Researcher: An aspartate on a helix of the target, the serine/threonine-protein kinase BtrW from Alcaligenaceae, meets three binder arginines at once.

The target sequence is: MPPQPDTLDLVPDQNAVAAALQWLEGIAERDAWPPKLGFGLSLSLDEALTNIVDYAFDDPATAGTPPAVTLHCRQDGTGIALEIVDNGRPHDPTKTPPPVLAASLDEAEIGGHGLRLMRHYLDELRYARSGGRNRLTLVARAG

The starting 75-residue minibinder is: SLRAAFREVQAEVRELEAQAAAVGKSVRESVEKRFERQAPSANPESLIARLRARVEFPAELVAQGRLEIEELRRQ

In silico complex, binder last:
Amino acid sequence: MPPQPDTLDLVPDQNAVAAALQWLEGIAERDAWPPKLGFGLSLSLDEALTNIVDYAFDDPATAGTPPAVTLHCRQDGTGIALEIVDNGRPHDPTKTPPPVLAASLDEAEIGGHGLRLMRHYLDELRYARSGGRNRLTLVARAG
Amino acid sequence: SLRAAFREVQAEVRELEAQAAAVGKSVRESVEKRFERQAPSANPESLIARLRARVEFPAELVAQGRLEIEELRRQ
């Protein structure tokens, strides 16, 4: 089988998130995704990829490897699966604990707010680490 | 016109930044960063919708946390 038809390779620079969102929105328009499904994936991609750009490559141990991100988008049953693969330092965003007893987000851990946002809009959020790469899978389903 | 549409986008983002500041410093900084990075090339309606969600969703979490704190104080 050839590679999945909807794949985007990115350098994780300051333009990467906008480029990824334009790419995803193009697929959403082409395939006429339900608006709620498309918005949920776009919002979650913005969150997840911004964190990768800002933090995945700030470790001196990864400085000698060219930073790379690959996005794969595929149909998954009645929904859409978006996979984000990077070669940065290990980071499992699904393990960030949610804020507890906070009157403001400045009193709570910032990472917990991002995980809650993604879980609110997604039906599944999965993480795996292998071969020096992080794989984060975002799934949103119609209905 | 393009100039009128651009001014409307900037005005809406300034309003969202003010609302974000009321929720928390980190929310305001997130809105500012995302706008600065994405505005040159993003679809404006999509960008604004995503920024608004980033303000409104955590505002709900703050309200929820205040209710939880008030409940514990009554115990």

What does that contact look like?

Modeller: Every structure and binding outcome here is a prediction, with no measurement behind it. The aspartate is target D46, which forms salt bridges with binder R34 on helix 2 and R50 and R54 on helix 3. Further along helix 3, binder F57 rests against target R116, L117 and H120.

Researcher: One variant changes the binder from Q to E at position 38, R to K at 54, I to E at 69 and L to M at 72. Q38 hydrogen-bonds to target D46, R54 pairs with target D46 and E47, and I69 and L72 lie near target L101. What happens?

Modeller: Computed binding goes down sharply, and no reliable pose emerges. A glutamate facing target D46 may be repelled, but the four effects cannot be separated.

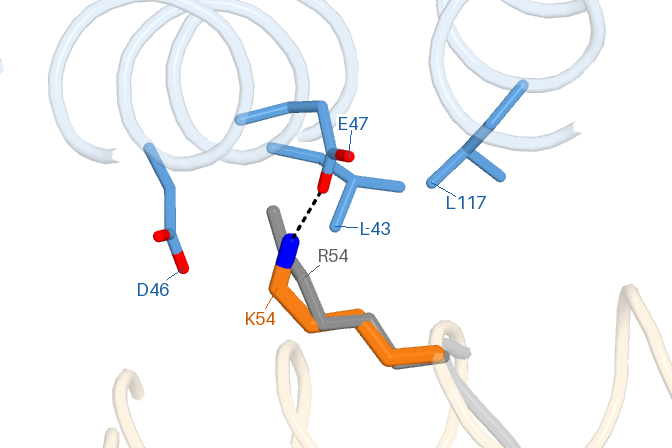
R to K at binder position 54 beside target L43, D46 and E47, with the old side chain gray, the new orange and the target blue. These views use one predicted model apiece and draw its polar contacts as dashes; the discussion ignores those that don't recur across predictions.

Researcher: Take the starting binder with Q to N at position 38, R to K at 54, F to Y at 57 and L to I at 72, whose original contacts we have just seen.

Modeller: This is far inferior by the score. Binder Y57 keeps the ring's contacts, but N38 turns to target A18, and K54 keeps its salt bridge only to target E47. Both let go of target D46, a plausible cause.

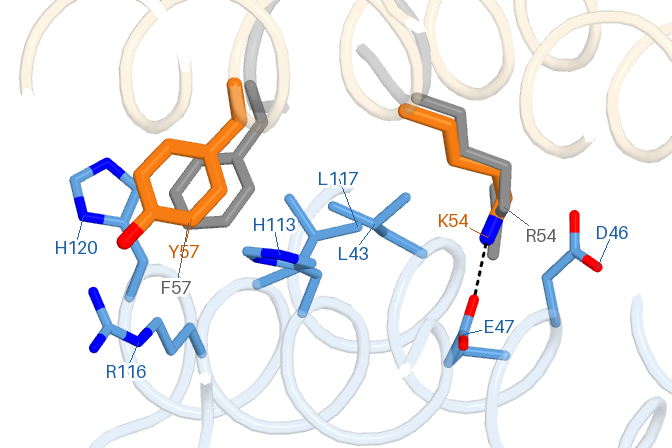
R to K at position 54 and F to Y at 57, with target D46, E47, R116, L117 and H120.

Researcher: And G to A at position 65, where helix 3 grazes target A102?

Modeller: That is expected to help, and becomes the best design so far. Binder A65 lightly contacts target L105, binder R66 and I69 settle against that leucine, and R54 reaches target L117, although R34 loses two hydrogen bonds. Alanine favors helices more than glycine does, so it may steady this stretch.

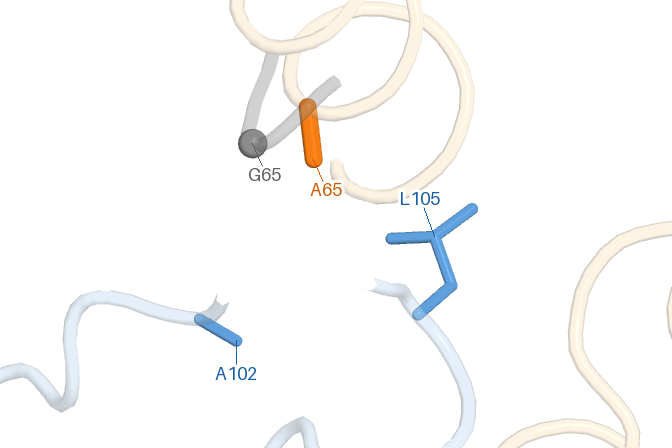
G to A at position 65, with target A102 and L105.

Researcher: Keeping A65, consider K to F at position 33, Q to E at 38, R to I at 50 and P to W at 58. Binder K33 pairs with target D54, Q38 and R50 hold target D46, and P58 brushes target H113.

Modeller: The set is predicted to diminish binding greatly, with no dependable placement. Removing two positive charges and adding a negative one probably suits this acidic surface poorly.

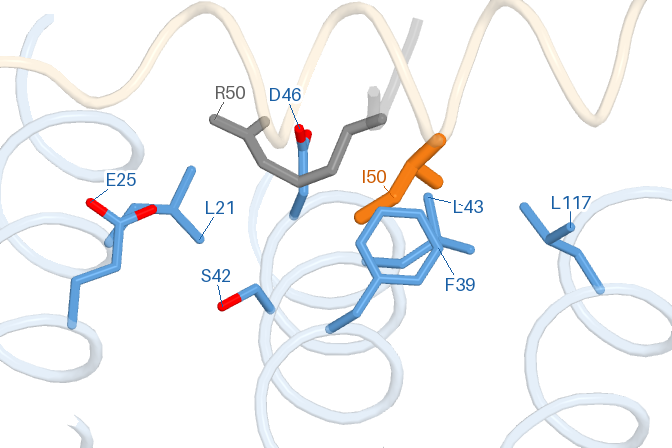
R to I at position 50, overlaid on the earlier pose, with target F39, L43 and D46.

Researcher: What about R to M at position 66, which leans on target L105?

Modeller: It is computed to be strongly unfavorable, and the binder's position becomes uncertain. Methionine ought to suit a leucine neighbor, so that contact does not explain the result.

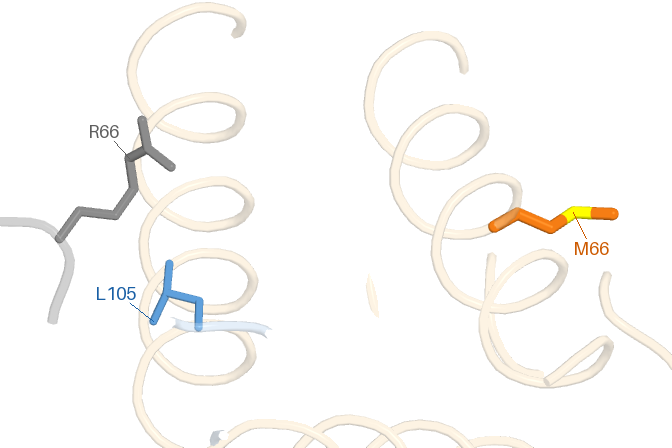
R to M at position 66, overlaid on the earlier pose, with target L105.

Researcher: And R to M at position 50? That arginine lies along target F39, S42 and L43 and pairs with target D46.

Modeller: Computed binding goes down a long way. Binder M50 touches all four but cannot form the salt bridge, and binder R66 and I69 leave target L105. The charge seems to matter beyond simply filling the space.

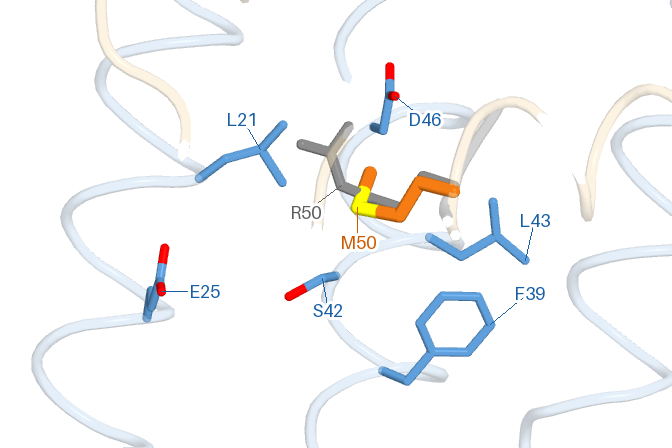
R to M at position 50, with target F39, S42, L43 and D46.

Researcher: Take R to E at position 14, Q to M at 19, A to S at 20 and S to F at 46. Binder R14 has no steady partner, Q19 and A20 skim target L105, and S46 hydrogen-bonds to target E25.

Modeller: Together they are expected to hurt badly, leaving no trustworthy pose. Phenylalanine cannot make the serine's hydrogen bond, though any of the four could contribute.

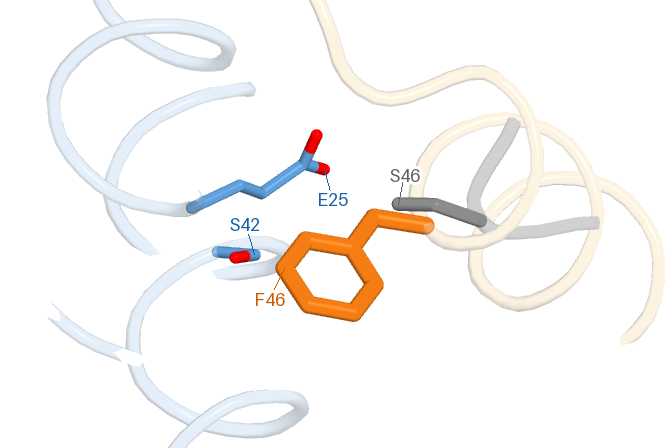
S to F at position 46, overlaid on the earlier pose, with target E25 and S42.

Researcher: How about R to K at position 34, N to R at 43, F to M at 57 and P to K at 58? Binder R34 bridges target D46 and E47, N43 grazes target E25, F57 covers target L117 and its neighbors, and P58 brushes target H113.

Modeller: The variant is much inferior by the score, and its docking is unresolved. Losing the aromatic ring, or placing lysine near target R116, could be responsible, but neither is isolated.

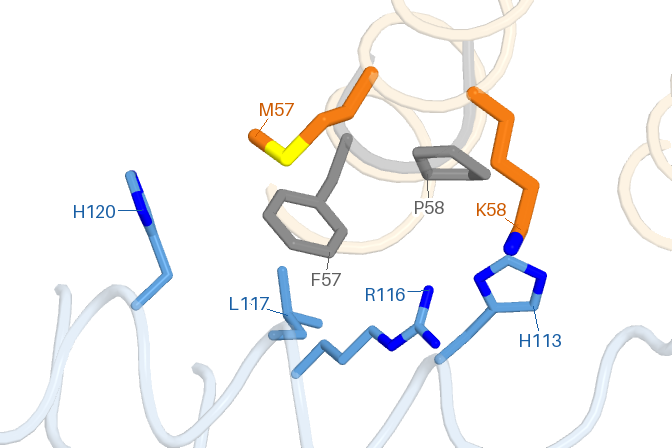
F to M at position 57 and P to K at 58, overlaid on the earlier pose, with target H113, R116, L117 and H120.

Researcher: What of V to F at position 23, on helix 2 against target I110?

Modeller: It is predicted to diminish binding substantially. The pose shifts, and binder F23 meets target L105 while binder R66 and I69 lose it. The ring may be too bulky for the valine's place.

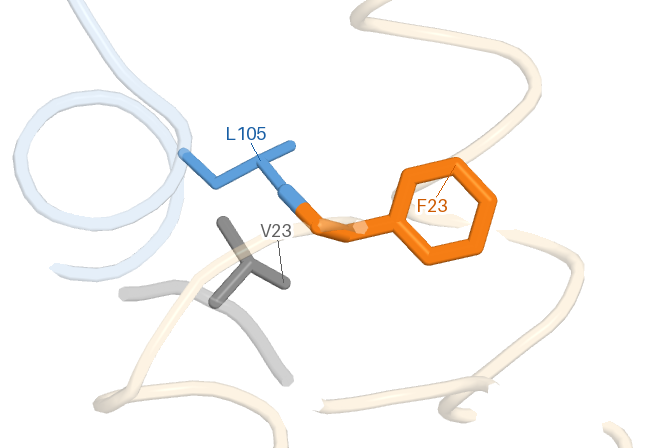
V to F at position 23, with the old binder overlaid on the new pose, beside target L105.

Researcher: Suppose the only substitution is S to Q at position 46, the hydrogen-bond partner of target E25.

Modeller: Computed binding goes down steeply. Binder Q46 touches target E25 without the hydrogen bond, and binder R66 and I69 again leave target L105. A longer side chain here may nudge the whole helix.

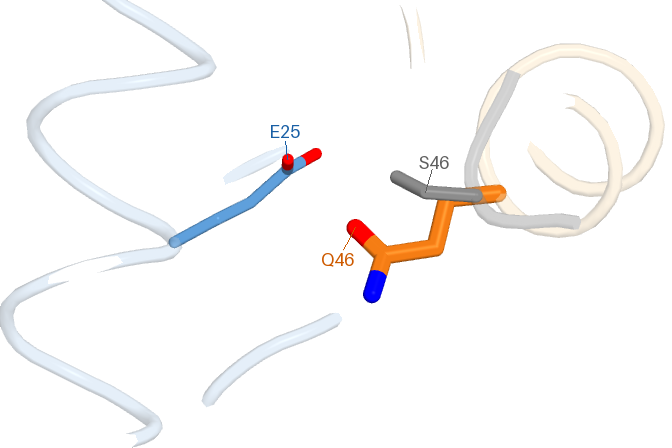
S to Q at position 46, with target E25.

Researcher: Consider V to I at position 23, S to T at 26, K to R at 33 and Q to L at 38. The first two contact target I110, the third target D54 and the fourth target D46.

Modeller: This combination is computed to be highly unfavorable, with no settled pose. Three substitutions are conservative, while leucine removes a hydrogen bond to target D46, making it a suspect only.

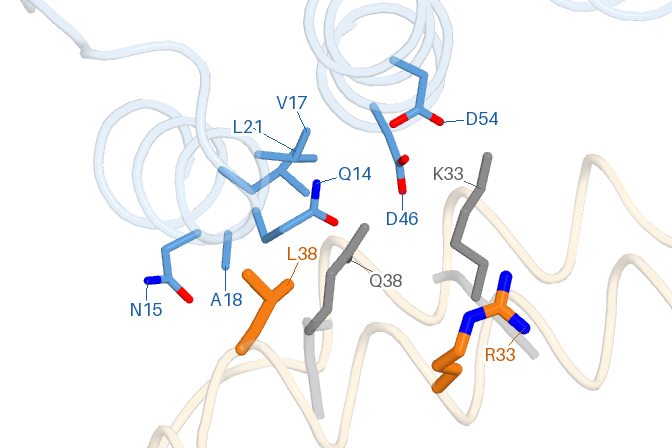
Q to L at position 38 and K to R at 33, overlaid on the earlier pose, with target A18, D46 and D54.

Researcher: Then R to K at position 34, R to Q at 37, R to E at 54 and L to Y at 61? Binder R34 and R54 bridge target D46 and E47, R37 holds target Q14 and D54, and L61 grazes target R116.

Modeller: These are expected to hurt severely, and the binder finds no reliable position. Reversing a charge beside two target carboxylates probably turns attraction into repulsion.

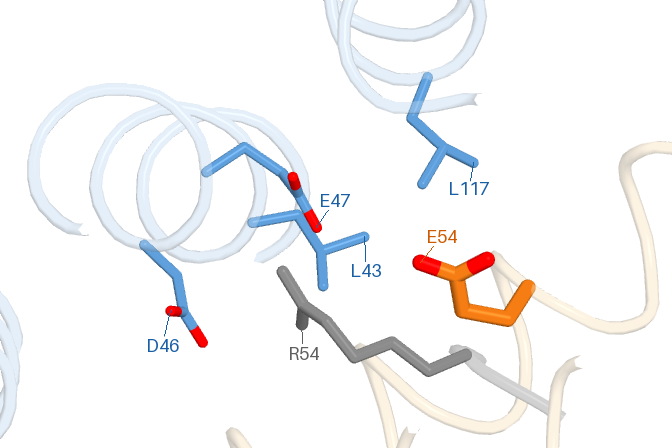
R to E at position 54, with target L43, D46, E47 and L117.

Researcher: What about A to R at position 21, in slight contact with target D106?

Modeller: Computed binding goes down markedly, without a credible pose. A nearby aspartate evidently does not guarantee a useful salt bridge, and the contacts offer no explanation.

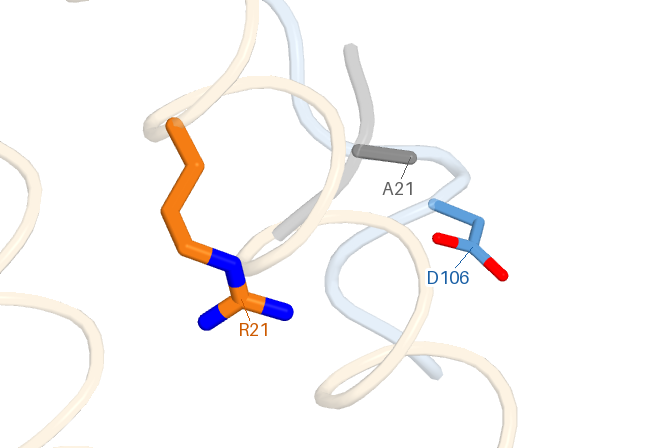
A to R at position 21, overlaid on the earlier pose, with target D106.

Researcher: Take V to W at position 23, S to H at 41, S to Y at 46 and R to L at 73. Binder V23 touches target I110, the S41 backbone bonds to target Q22, S46 bonds to target E25, and R73 has no steady partner.

Modeller: By the score this is far inferior, and the placement is uncertain. Crowding at binder positions 23 and 46 would fit the earlier single substitutions.

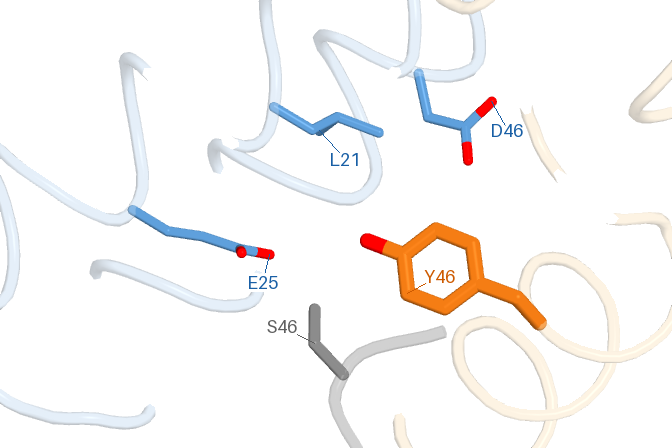
S to Y at position 46, overlaid on the earlier pose, with target L21, E25 and D46.

Researcher: How about F to Y at position 6, A to S at 20, S to Q at 26 and A to V at 42? Binder F6 and A42 lack steady partners, A20 skims target L105, and S26 touches target I110.

Modeller: The set is predicted to boost binding, making this the best design so far. Binder V42, in a loop, now rests on target A18, Q26 brushes target H113, and Y6 and S20 have no steady contacts. The added nonpolar contact may help, but no substitution can be credited alone.

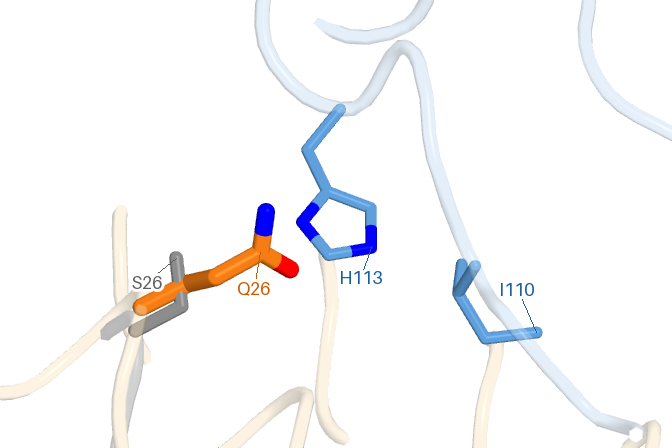
S to Q at position 26, with target I110 and H113.

Researcher: On that design, consider A to F at position 49, R to E at 54, F to R at 57 and R to S at 66. In order, these touch target F39, the D46 and E47 pair, the R116 patch and L105.

Modeller: Computed binding goes down heavily, and no convincing pose remains. Binder E54 and R57 would each face like charges, a likely but unisolated cause.

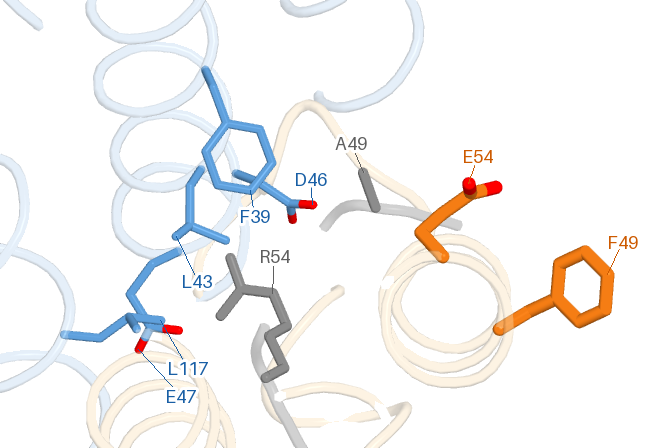
R to E at position 54 and A to F at 49, overlaid on the earlier pose, with target F39, L43, D46 and E47.

Researcher: Which design comes out best overall?

Modeller: The one carrying Y6, S20, Q26, V42 and A65, which is superior to the start by the score and has a confidently predicted interface.

Its sequence is: SLRAAYREVQAEVRELEAQSAAVGKQVRESVEKRFERQAPSVNPESLIARLRARVEFPAELVAQARLEIEELRRQ

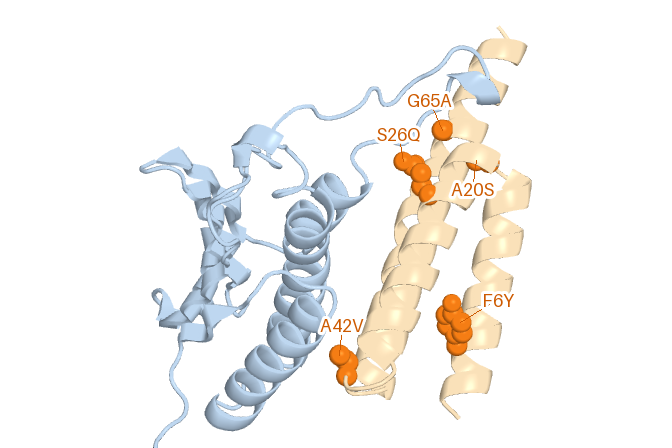
The final complex, with the target pale blue, the binder pale orange and side chains that differ from the start as orange spheres.

Researcher: So what does this target want from a binder?

Modeller: The predictions favor positive charge against its acidic helix: binder R34, R50 and R54 at target D46 and E47, with Q38 adding a hydrogen bond, and binder K33 and R37 at target D54. Of these, only R50 is tested alone.

Around that center, the favored design sets small alanines at binder 49 and 53 against target F39, an aromatic ring at 57 over target L117, and valines at 23 and 42 against target I110 and A18. Alanine at binder 65 is preferred to glycine, with R66 and I69 resting on target L105.

The predictions argue against removing or reversing the central charges, enlarging binder A21, V23 or S46, and replacing R66, even where the new side chain looks well matched to its neighbor.